Q: The target is transcription elongation factor GreAB from Ectothiorhodospiraceae: MTLESFAPLSRFDVARLESVLSRYAEGSARASHLLELANRIHTGDHADPVVMPRDVVTMNSTVILTNVAAGRQFRCTLVFPHAADSSTGAVSVLAPLGAALLGTRVGNTFEVAIPSGSCKYRVDELVFQPEAVRRYDL

The starting antibody Fv, numbered sequentially along each chain, is: VH: QVQLKESGPGLVAPSQSLSITCTVSGLSPKRYIMNWVRQPPGKGLEWLGMIGSKGKKHYNSTLKSRLSISKDNSKSQIFLKMNSLQTIDDARYYCVRGWDFRGGFAYWGQGTLVTVSA VL: QAVVTQESALTTSPGETVTLTCRSSTGAITESDYVNWVQEKPDHLFTGLIGARDIRVPGVPARFSGSLIGDKAALTITGAQTEDEAIYFCALIYVSYRVFGGGTKLTVL

Folding the sequences together gives this model.
């Protein structure tokens, strides 16, 4: 898989993610999902928030996903780590699901690495994208 | 094919600075991470640092205060600068490139030998 | 910071299958980790063998494969050749740094 298969990340998201990942990675972070996130941030395409495509999952976006194997649909919000909360469906971007979700498009399927292999998810709907409602501060 | 060639000073006096240039030919470096690695005589490999296509840098924490990595994409060149050299810095210095974003050690230069001697 | 440990030396014969391992001091190497493998031949000739954990670098012979065995990363050479006599390094890939193992000297007699 190449970096060219991902949608551009918002330049505002990238700036904040660089800070968060730098603090987290100073220790011993080596998980593949964090490595892939870091590579997208450091080597992938970036876009100004104003021109972000409206079908791309960005930080603080809320989506409806399907776990393909289970056939179950669920809602989650992609958040920075301090706002993570499983009871509200707030998924940290540093968690495997969150890292893989960032930069996906509505209608895409994607895989999340887990200790036993991988799980496949589909993005069914982008319920809220900050950029689509001109919330360039989120 | 990817080819990397390091060019360095060979001999450096103690307490002086080292500058090495890596020239990359073949595949475009646009989306790859470039690494610097050294091997002291008769010893294993030590990772020094890396630079991404957008210029983000990471350094070996024990050497960070003495290292600077930079690049010039228009010339396909990657640079290593190391200050305050001592004899413990004797090594062959390599620039190393990955072939995708998940690793970084696919393609190696021939290395350049650096000796720190009074 | 992790210490990455490899066998110091292994001996095999042409045609045999040999497995080199790579262990981390900071816990098991799992499906969530990336480990690279590198070969050093005489005259300071380094070549990459395995990217990610199990992805062969283009041009590397099919007899080289990367995998997990238990809590370790492994490089398996299926049908070793005399030209495979070399030093093999693994590297554990962190977000902001890399850690090389000490290297395994493989002798093919």
């Amino acid at each position: 898989m190449t970096l060219e298969s991902f949608a551009p990340l918002s330049r505002f998201d990238v700036a904040r993610l660089e800070s968060v990942l730098s603090r987290y990675a100073e220790g011993s972070a080596r998980a593949s999902h964090l490595l892939e996130l870091a590579n997208r941030i450091h080597t992938g395409d970036h876009a100004d928030p104003v021109v972000m495509p409206r079908d791309v999952v960005t930080m603080n976006s809320t989506v409806i996903l399907t776990n393909v194997a289970a056939g179950r649909q669920f809602r989650c919000t992609l958040v920075f780590p301090h706002a993570a909360d499983s009871s509200t469906g707030a998924v940290s971007v540093l968690a495997p699901l969150g890292a893989a979700l960032l930069g996906t498009r509505v209608g895409n399927t994607f895989e999340v690495a887990i200790p036993s292999g991988s799980c496949k998810y589909r993005v069914d709907e982008l319920v809220f994208q900050p950029e689509a409602v001109r919330r360039y501060d989120l | 094919q990817v080819q990397l060639k390091e060019s360095g000073p060979g001999l450096v006096a103690p307490s002086q600075s080292l500058s090495i240039t890596c020239t990359v030919s073949g595949l475009s470096p646009k989306r790859y991470i470039m690494n610097w690695v050294r091997q002291p005589p008769g010893k294993g490999l030590e990772w020094l640092g890396m630079i991404g296509s957008k210029g983000k840098k990471h350094y070996n924490s024990t050497l960070k205060s003495r290292l600077s990595i930079s690049k010039d994409n228009s010339k396909s060149q990657i640079f290593l600068k190391m200050n305050s050299l001592q004899t413990i810095d004797d090594a062959r210095y390599y620039c190393v490139r990955g072939w995708d974003f998940r690793g970084g050690f696919a393609y190696w230069g021939q290395g350049t030998l650096v000796t720190v001697s009074a | 910071q992790a210490v990455v440990t490899q066998e110091s030396a292994l001996t095999t014969s042409p045609g045999e299958t040999v497995t080199l391992t790579c262990r981390s001091s900071t816990g098991a190497i799992t499906e969530s980790d990336y480990v690279n493998w590198v070969q050093e031949k005489p005259d300071h000739l380094f070549t990459g063998l395995i990217g990610a954990r199990d992805i062969r670098v283009p041009g590397v012979p099919a007899r080289f494969s990367g995998s997990l065995i238990g809590d370790k990363a492994a490089l398996t050479i299926t049908g070793a050749q005399t030209e495979d006599e070399a030093i093999y390094f693994c590297a554990l890939i962190y977000v902001s740094y890399r850690v090389f193992g000490g290297g395994t000297k493989l002798t093919v007699l």

A: All structures and binding outcomes here are computed predictions, untested by experiment.

Q: VL Tyr94 in CDR-L3 lies against target Ser28 and Arg30, hydrogen-bonding to the arginine. Is Y94E likely to reinforce the interaction?

A: No, it likely undermines it severely, so the starting design remains the parent. No reliable bound arrangement emerges. A negative charge might seem to suit Arg30, but apparently cannot replace the ring's packing.

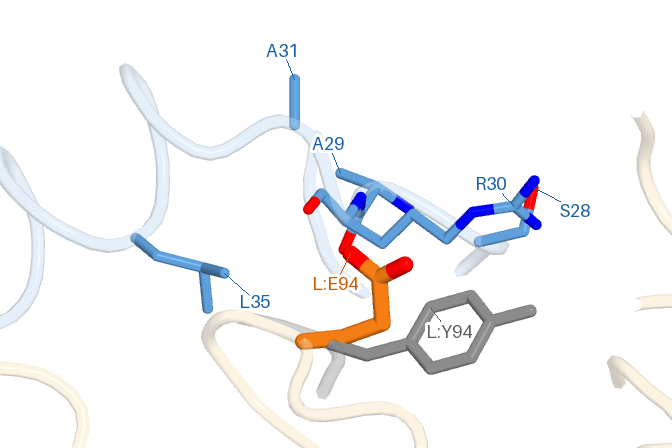
VL Y94E is overlaid on the parent's pose, with the old side chain gray, the new one orange, and target residues including Ser28 and Arg30 blue. Each close-up shows one of several predicted models, with close polar atoms joined by dashes; the text follows the consensus of the predictions, so the two can differ.

Q: The next candidate combines VL I29R, S32G, D33V and R98E. In CDR-L1, Ile29 grazes target Arg30, Asp33 forms a salt bridge with it, and Ser32 shares a backbone hydrogen bond with the target's Ser32. VL Arg98 has no consistent contact. Does this outperform the parent?

A: It is predicted to underperform badly, with no dependable placement. Losing the salt bridge is a plausible cause, though the edits cannot be separated.

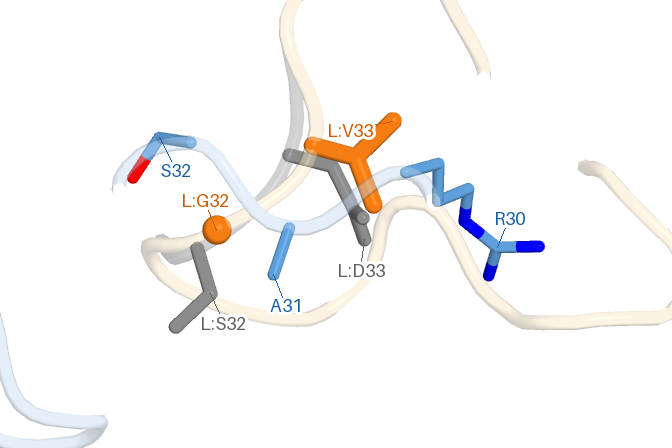
VL S32G and D33V are overlaid on the parent's pose near target Arg30, Ala31 and Ser32.

Q: VH Lys54 touches target His42 and Thr43, and VH Phe101 meets target Thr2, Leu3, Glu36 and Asn39. VL Tyr34 and Tyr94 hydrogen-bond to target Glu36 and Arg30, respectively. Assess whether VH K54Y and F101H with VL Y34N and Y94F damage binding.

A: They do; predicted binding suffers greatly. With several contacts altered and no trustworthy complex, no single edit can be blamed.

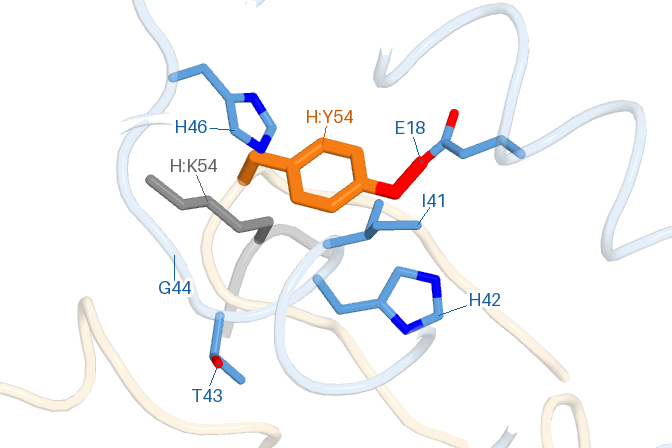
VH K54Y is shown near target His42, Thr43 and His46.

Q: VH Ser53 in CDR-H2 only brushes target His42 and Thr43. What is the predicted consequence of S53T?

A: Decline, and a steep one. The binding geometry becomes uncertain; perhaps the loop has no room for an extra methyl group.

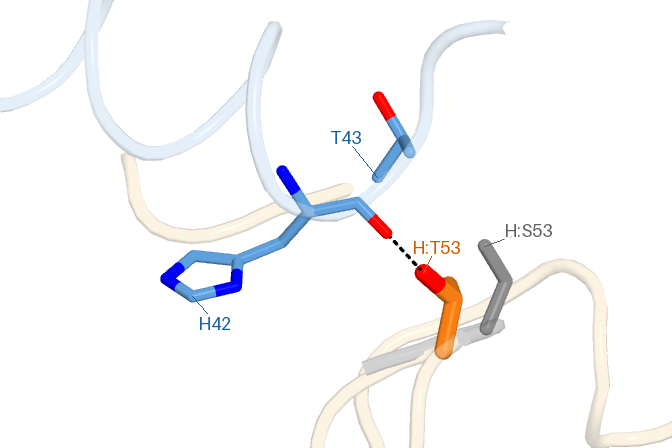
VH S53T appears beside target His42 and Thr43.

Q: VL Ile29 makes only glancing contact with target Arg30. Is the I29G candidate predicted to be the better binder?

A: No, predicted far worse, without a settled position on the target. Isoleucine may brace CDR-L1 so its neighbors can hold Arg30, whereas glycine would loosen the loop.

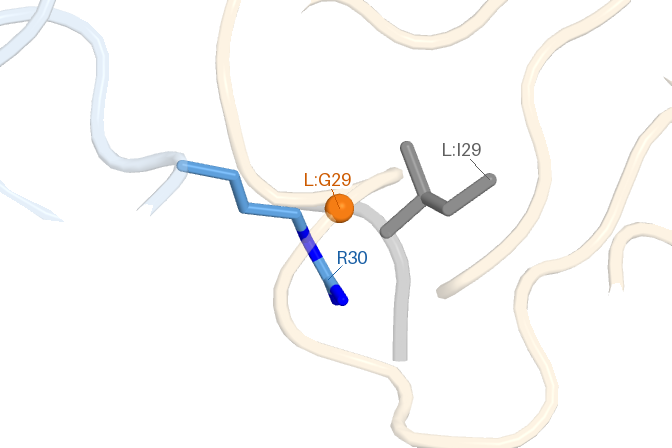
VL I29G is overlaid on the parent's pose beside target Arg30.

Q: Back at VL Tyr94, against target Ser28 and Arg30, is Y94H likely to reinforce the interaction?

A: No, it likely weakens it greatly, and no convincing complex forms. Histidine is aromatic, but may be too small or polar to cover this patch.

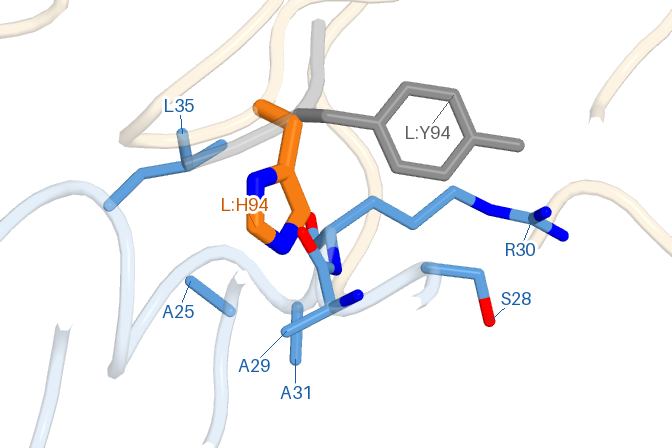
VL Y94H is overlaid on the parent's pose near target Ser28, Arg30 and Leu35.

Q: Does VH S53D, at the serine skimming target His42 and Thr43, outperform the parent?

A: It falls far short in the prediction, leaving no reliable contacts to inspect. Together with threonine, this suggests the position tolerates little beyond serine's size.

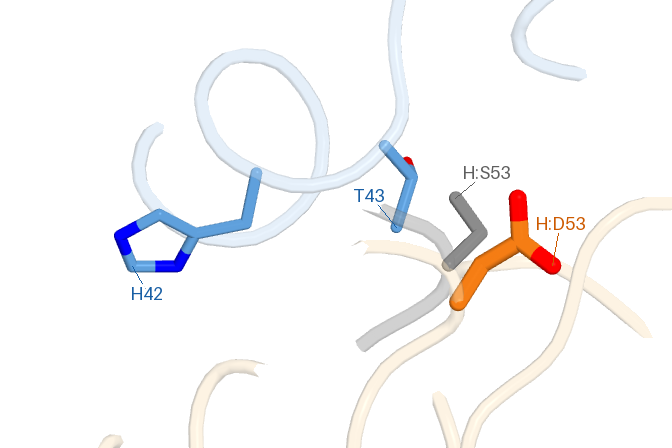
VH S53D is shown with target His42 and Thr43.

Q: VH Lys56 in CDR-H2 rests against target His42. Assess whether K56F damages binding.

A: It doesn't; predicted binding improves greatly, and this becomes the parent. VH Phe56 keeps target His42 and adds Val14, Glu18 and Ile41, while VH Phe101 gains target Leu35. The ring probably covers a partly hydrophobic patch between helices that suits lysine poorly.

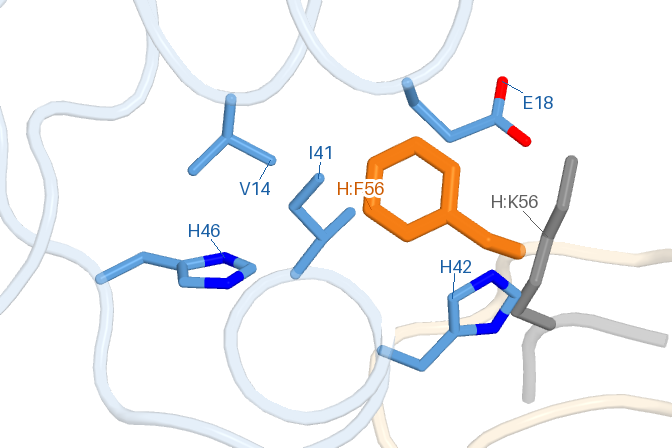
VH K56F appears among target Val14, Glu18, Ile41 and His42.

Q: In this parent, VH Ser53 brushes target His42 and Thr43, VH Lys54 contacts both plus His46, and VH Arg102 pairs with target Glu36. VL Ser32 bonds to the target's Ser32 backbone. What word describes VH S53K, K54R and R102T with VL S32N?

A: Decline, predicted to be large. No clear arrangement emerges, so crowding at VH position 53 and loss of the Glu36 salt bridge are only possible explanations.

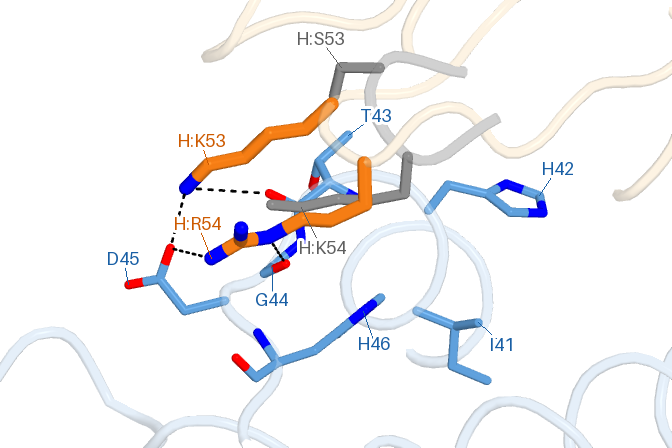
VH K54R and S53K are shown near target His42, Thr43 and His46.

Q: VH Arg31 in CDR-H1 touches target Leu3 and Thr43 and forms a salt bridge with Asp45. Is R31K predicted to bind better?

A: No, predicted worse. Lysine retains only Thr43, and VH Phe101 loses target Leu35, although VL Ser24 gains a hydrogen bond to target Arg30. Lysine's shorter reach may cost the salt bridge.

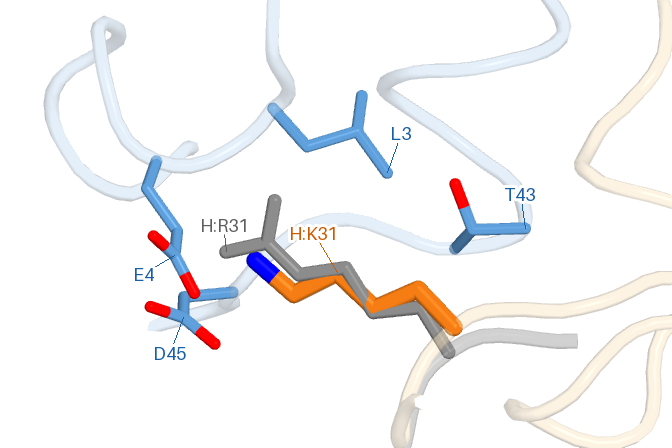
VH R31K appears with target Leu3, Glu4, Thr43 and Asp45.

Q: VH Phe56 covers the patch around target Ile41, and VH Phe101 lies along target Leu35, Ala38, Asn39 and His42. VL Val95 nestles among target Leu21, Ala25, Ala29, Leu34 and Leu35, while VL Tyr97 lacks a lasting contact. Are VH F56T and F101E with VL V95R and Y97F likely to reinforce binding?

A: No, they likely undermine it severely, leaving no credible placement. Putting charges on nonpolar surfaces and removing the VH Phe56 ring could each contribute.

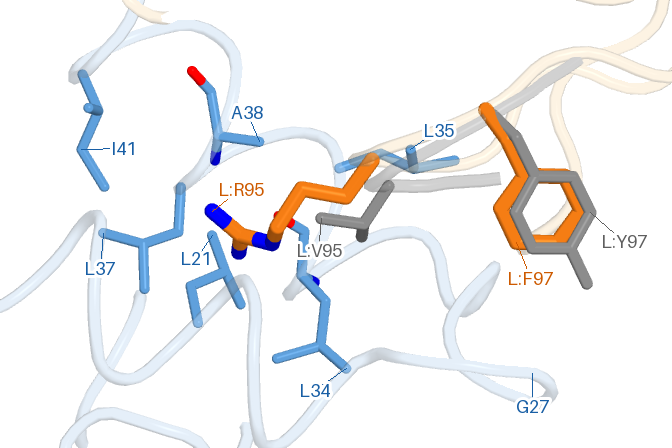
VL V95R and Y97F are overlaid on the parent's pose near target Leu21, Gly27, Leu34 and Leu35.

Q: Within that nonpolar patch, VL Val95 also shares a backbone hydrogen bond with target Ala29. Does V95M outperform the parent?

A: It is expected to underperform by a wide margin. Methionine touches target Ala25, Leu34, Leu35 and Ala38, but loses Leu21 and the Ala29 bond. VH Phe101 also loses target Leu35, and VL Leu92 loses target Arg30. The longer side chain may push CDR-L3 out of position.

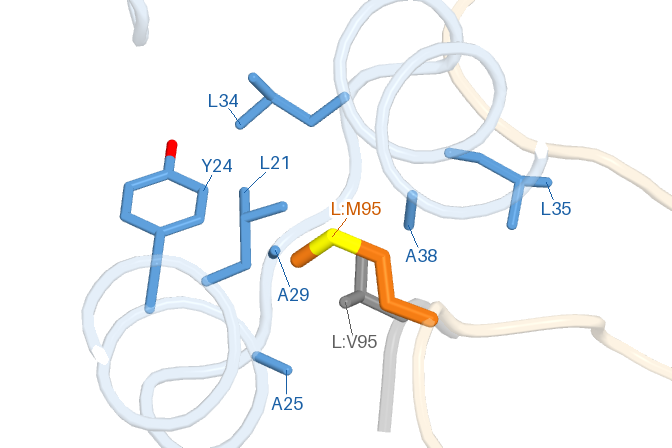
VL V95M is shown among target Leu21, Ala29, Leu34 and Ala38.

Q: Assess whether VH R31K, K54S and F101Y with VL Y94F damage binding. In that order, the old residues' target contacts include Asp45, His42, Asn39 and Arg30.

A: They don't; predicted binding improves, and all four pass into the new parent. VH Ser54 hydrogen-bonds to the backbone of target Ile41 and His42, VH Tyr101 preserves the earlier contacts, and VH Lys31 touches only target Thr43. VL Phe94 lies against target Ser28 and Arg30 without tyrosine's hydrogen bond.

New backbone bonds join VH Ser53 to target His42 and VL Ser96 to target Gly27, while VL Val95 loses target Ala25 and Leu35. A closer CDR-H2 fit may explain the gain, but no edit can take sole credit, and R31K alone is unfavorable.

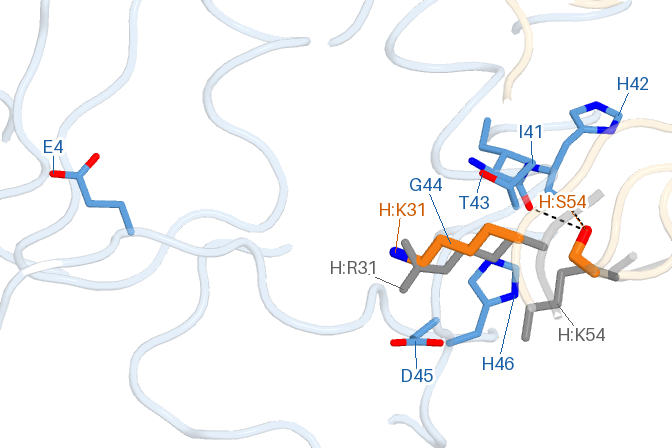
VH K54S and R31K appear near target Ile41, His42, Thr43 and Asp45.

Q: VH Lys31 touches target Thr43, VH Tyr101 lines the helix around target Asn39, VL Ile93 meets target Leu35, and VL Phe94 covers target Ser28 and Arg30. What word describes VH K31R and Y101F with VL I93P and F94G?

A: Decline, a large one in the prediction, with no well-defined complex. The VH edits restore previously tolerated residues, so suspicion falls on proline and glycine, which could distort CDR-L3 and strip its packing.

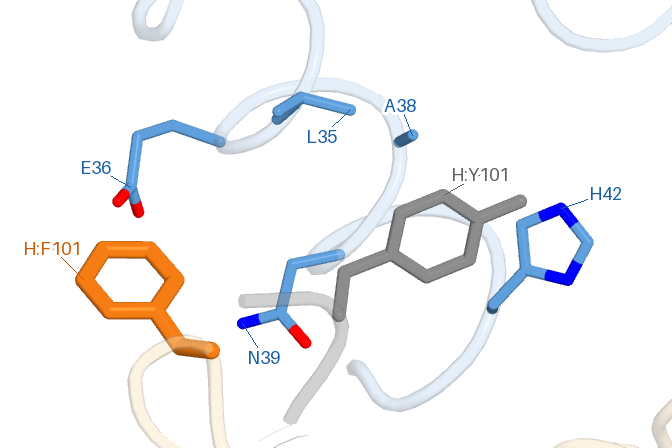
VH Y101F is overlaid on the parent's pose near target Leu35, Ala38, Asn39 and His42.

Q: VH His58 in CDR-H2 hydrogen-bonds to target His42. Is H58Y predicted to give the better binder?

A: No, predicted far worse. Tyrosine touches His42 without that bond. VL Val95 regains target Ala25 and Leu35, but VL Ser32 and Ser96 lose their backbone bonds to the target. The larger ring may shift the whole Fv.

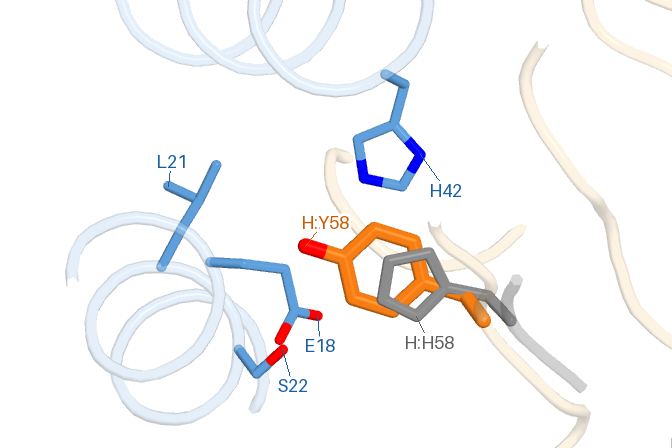
VH H58Y is shown with target Glu18, Leu21, Ser22 and His42.

Q: Which design comes out best overall?

A: The one carrying VH R31K, K54S, K56F and F101Y with VL Y94F, predicted to bind far better than the start: VH: QVQLKESGPGLVAPSQSLSITCTVSGLSPKKYIMNWVRQPPGKGLEWLGMIGSSGFKHYNSTLKSRLSISKDNSKSQIFLKMNSLQTIDDARYYCVRGWDYRGGFAYWGQGTLVTVSA VL: QAVVTQESALTTSPGETVTLTCRSSTGAITESDYVNWVQEKPDHLFTGLIGARDIRVPGVPARFSGSLIGDKAALTITGAQTEDEAIYFCALIFVSYRVFGGGTKLTVL

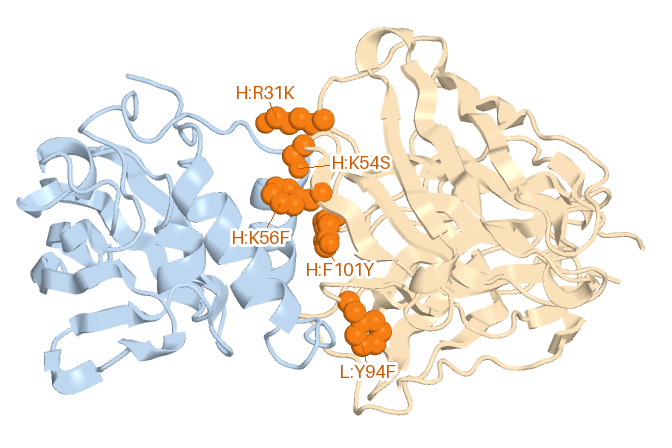
The final complex shows the target in pale blue and the binder in pale orange, with side chains that differ from the start as orange spheres.

Q: What does this target want from a binder?

A: Along the target helix bearing Asn39 and His42, the predictions favor phenylalanine at VH 56, phenylalanine or tyrosine at VH 101, and a hydrogen-bonding histidine at VH 58. Small serines at VH 53 and 54 suit the target's backbone, though Ser54 is supported only in combination. VH Arg102 and VL Tyr34 supply polar partners for target Glu36.

Around target Arg30, they favor an acidic VL Asp33, tyrosine or phenylalanine at VL 94, and a compact VL Val95 in the adjoining nonpolar patch. They argue against enlarging VH Ser53, VH His58 or VL Val95, putting smaller polar residues at VL 94, or removing the side chain of VL Ile29, however little it touches the target.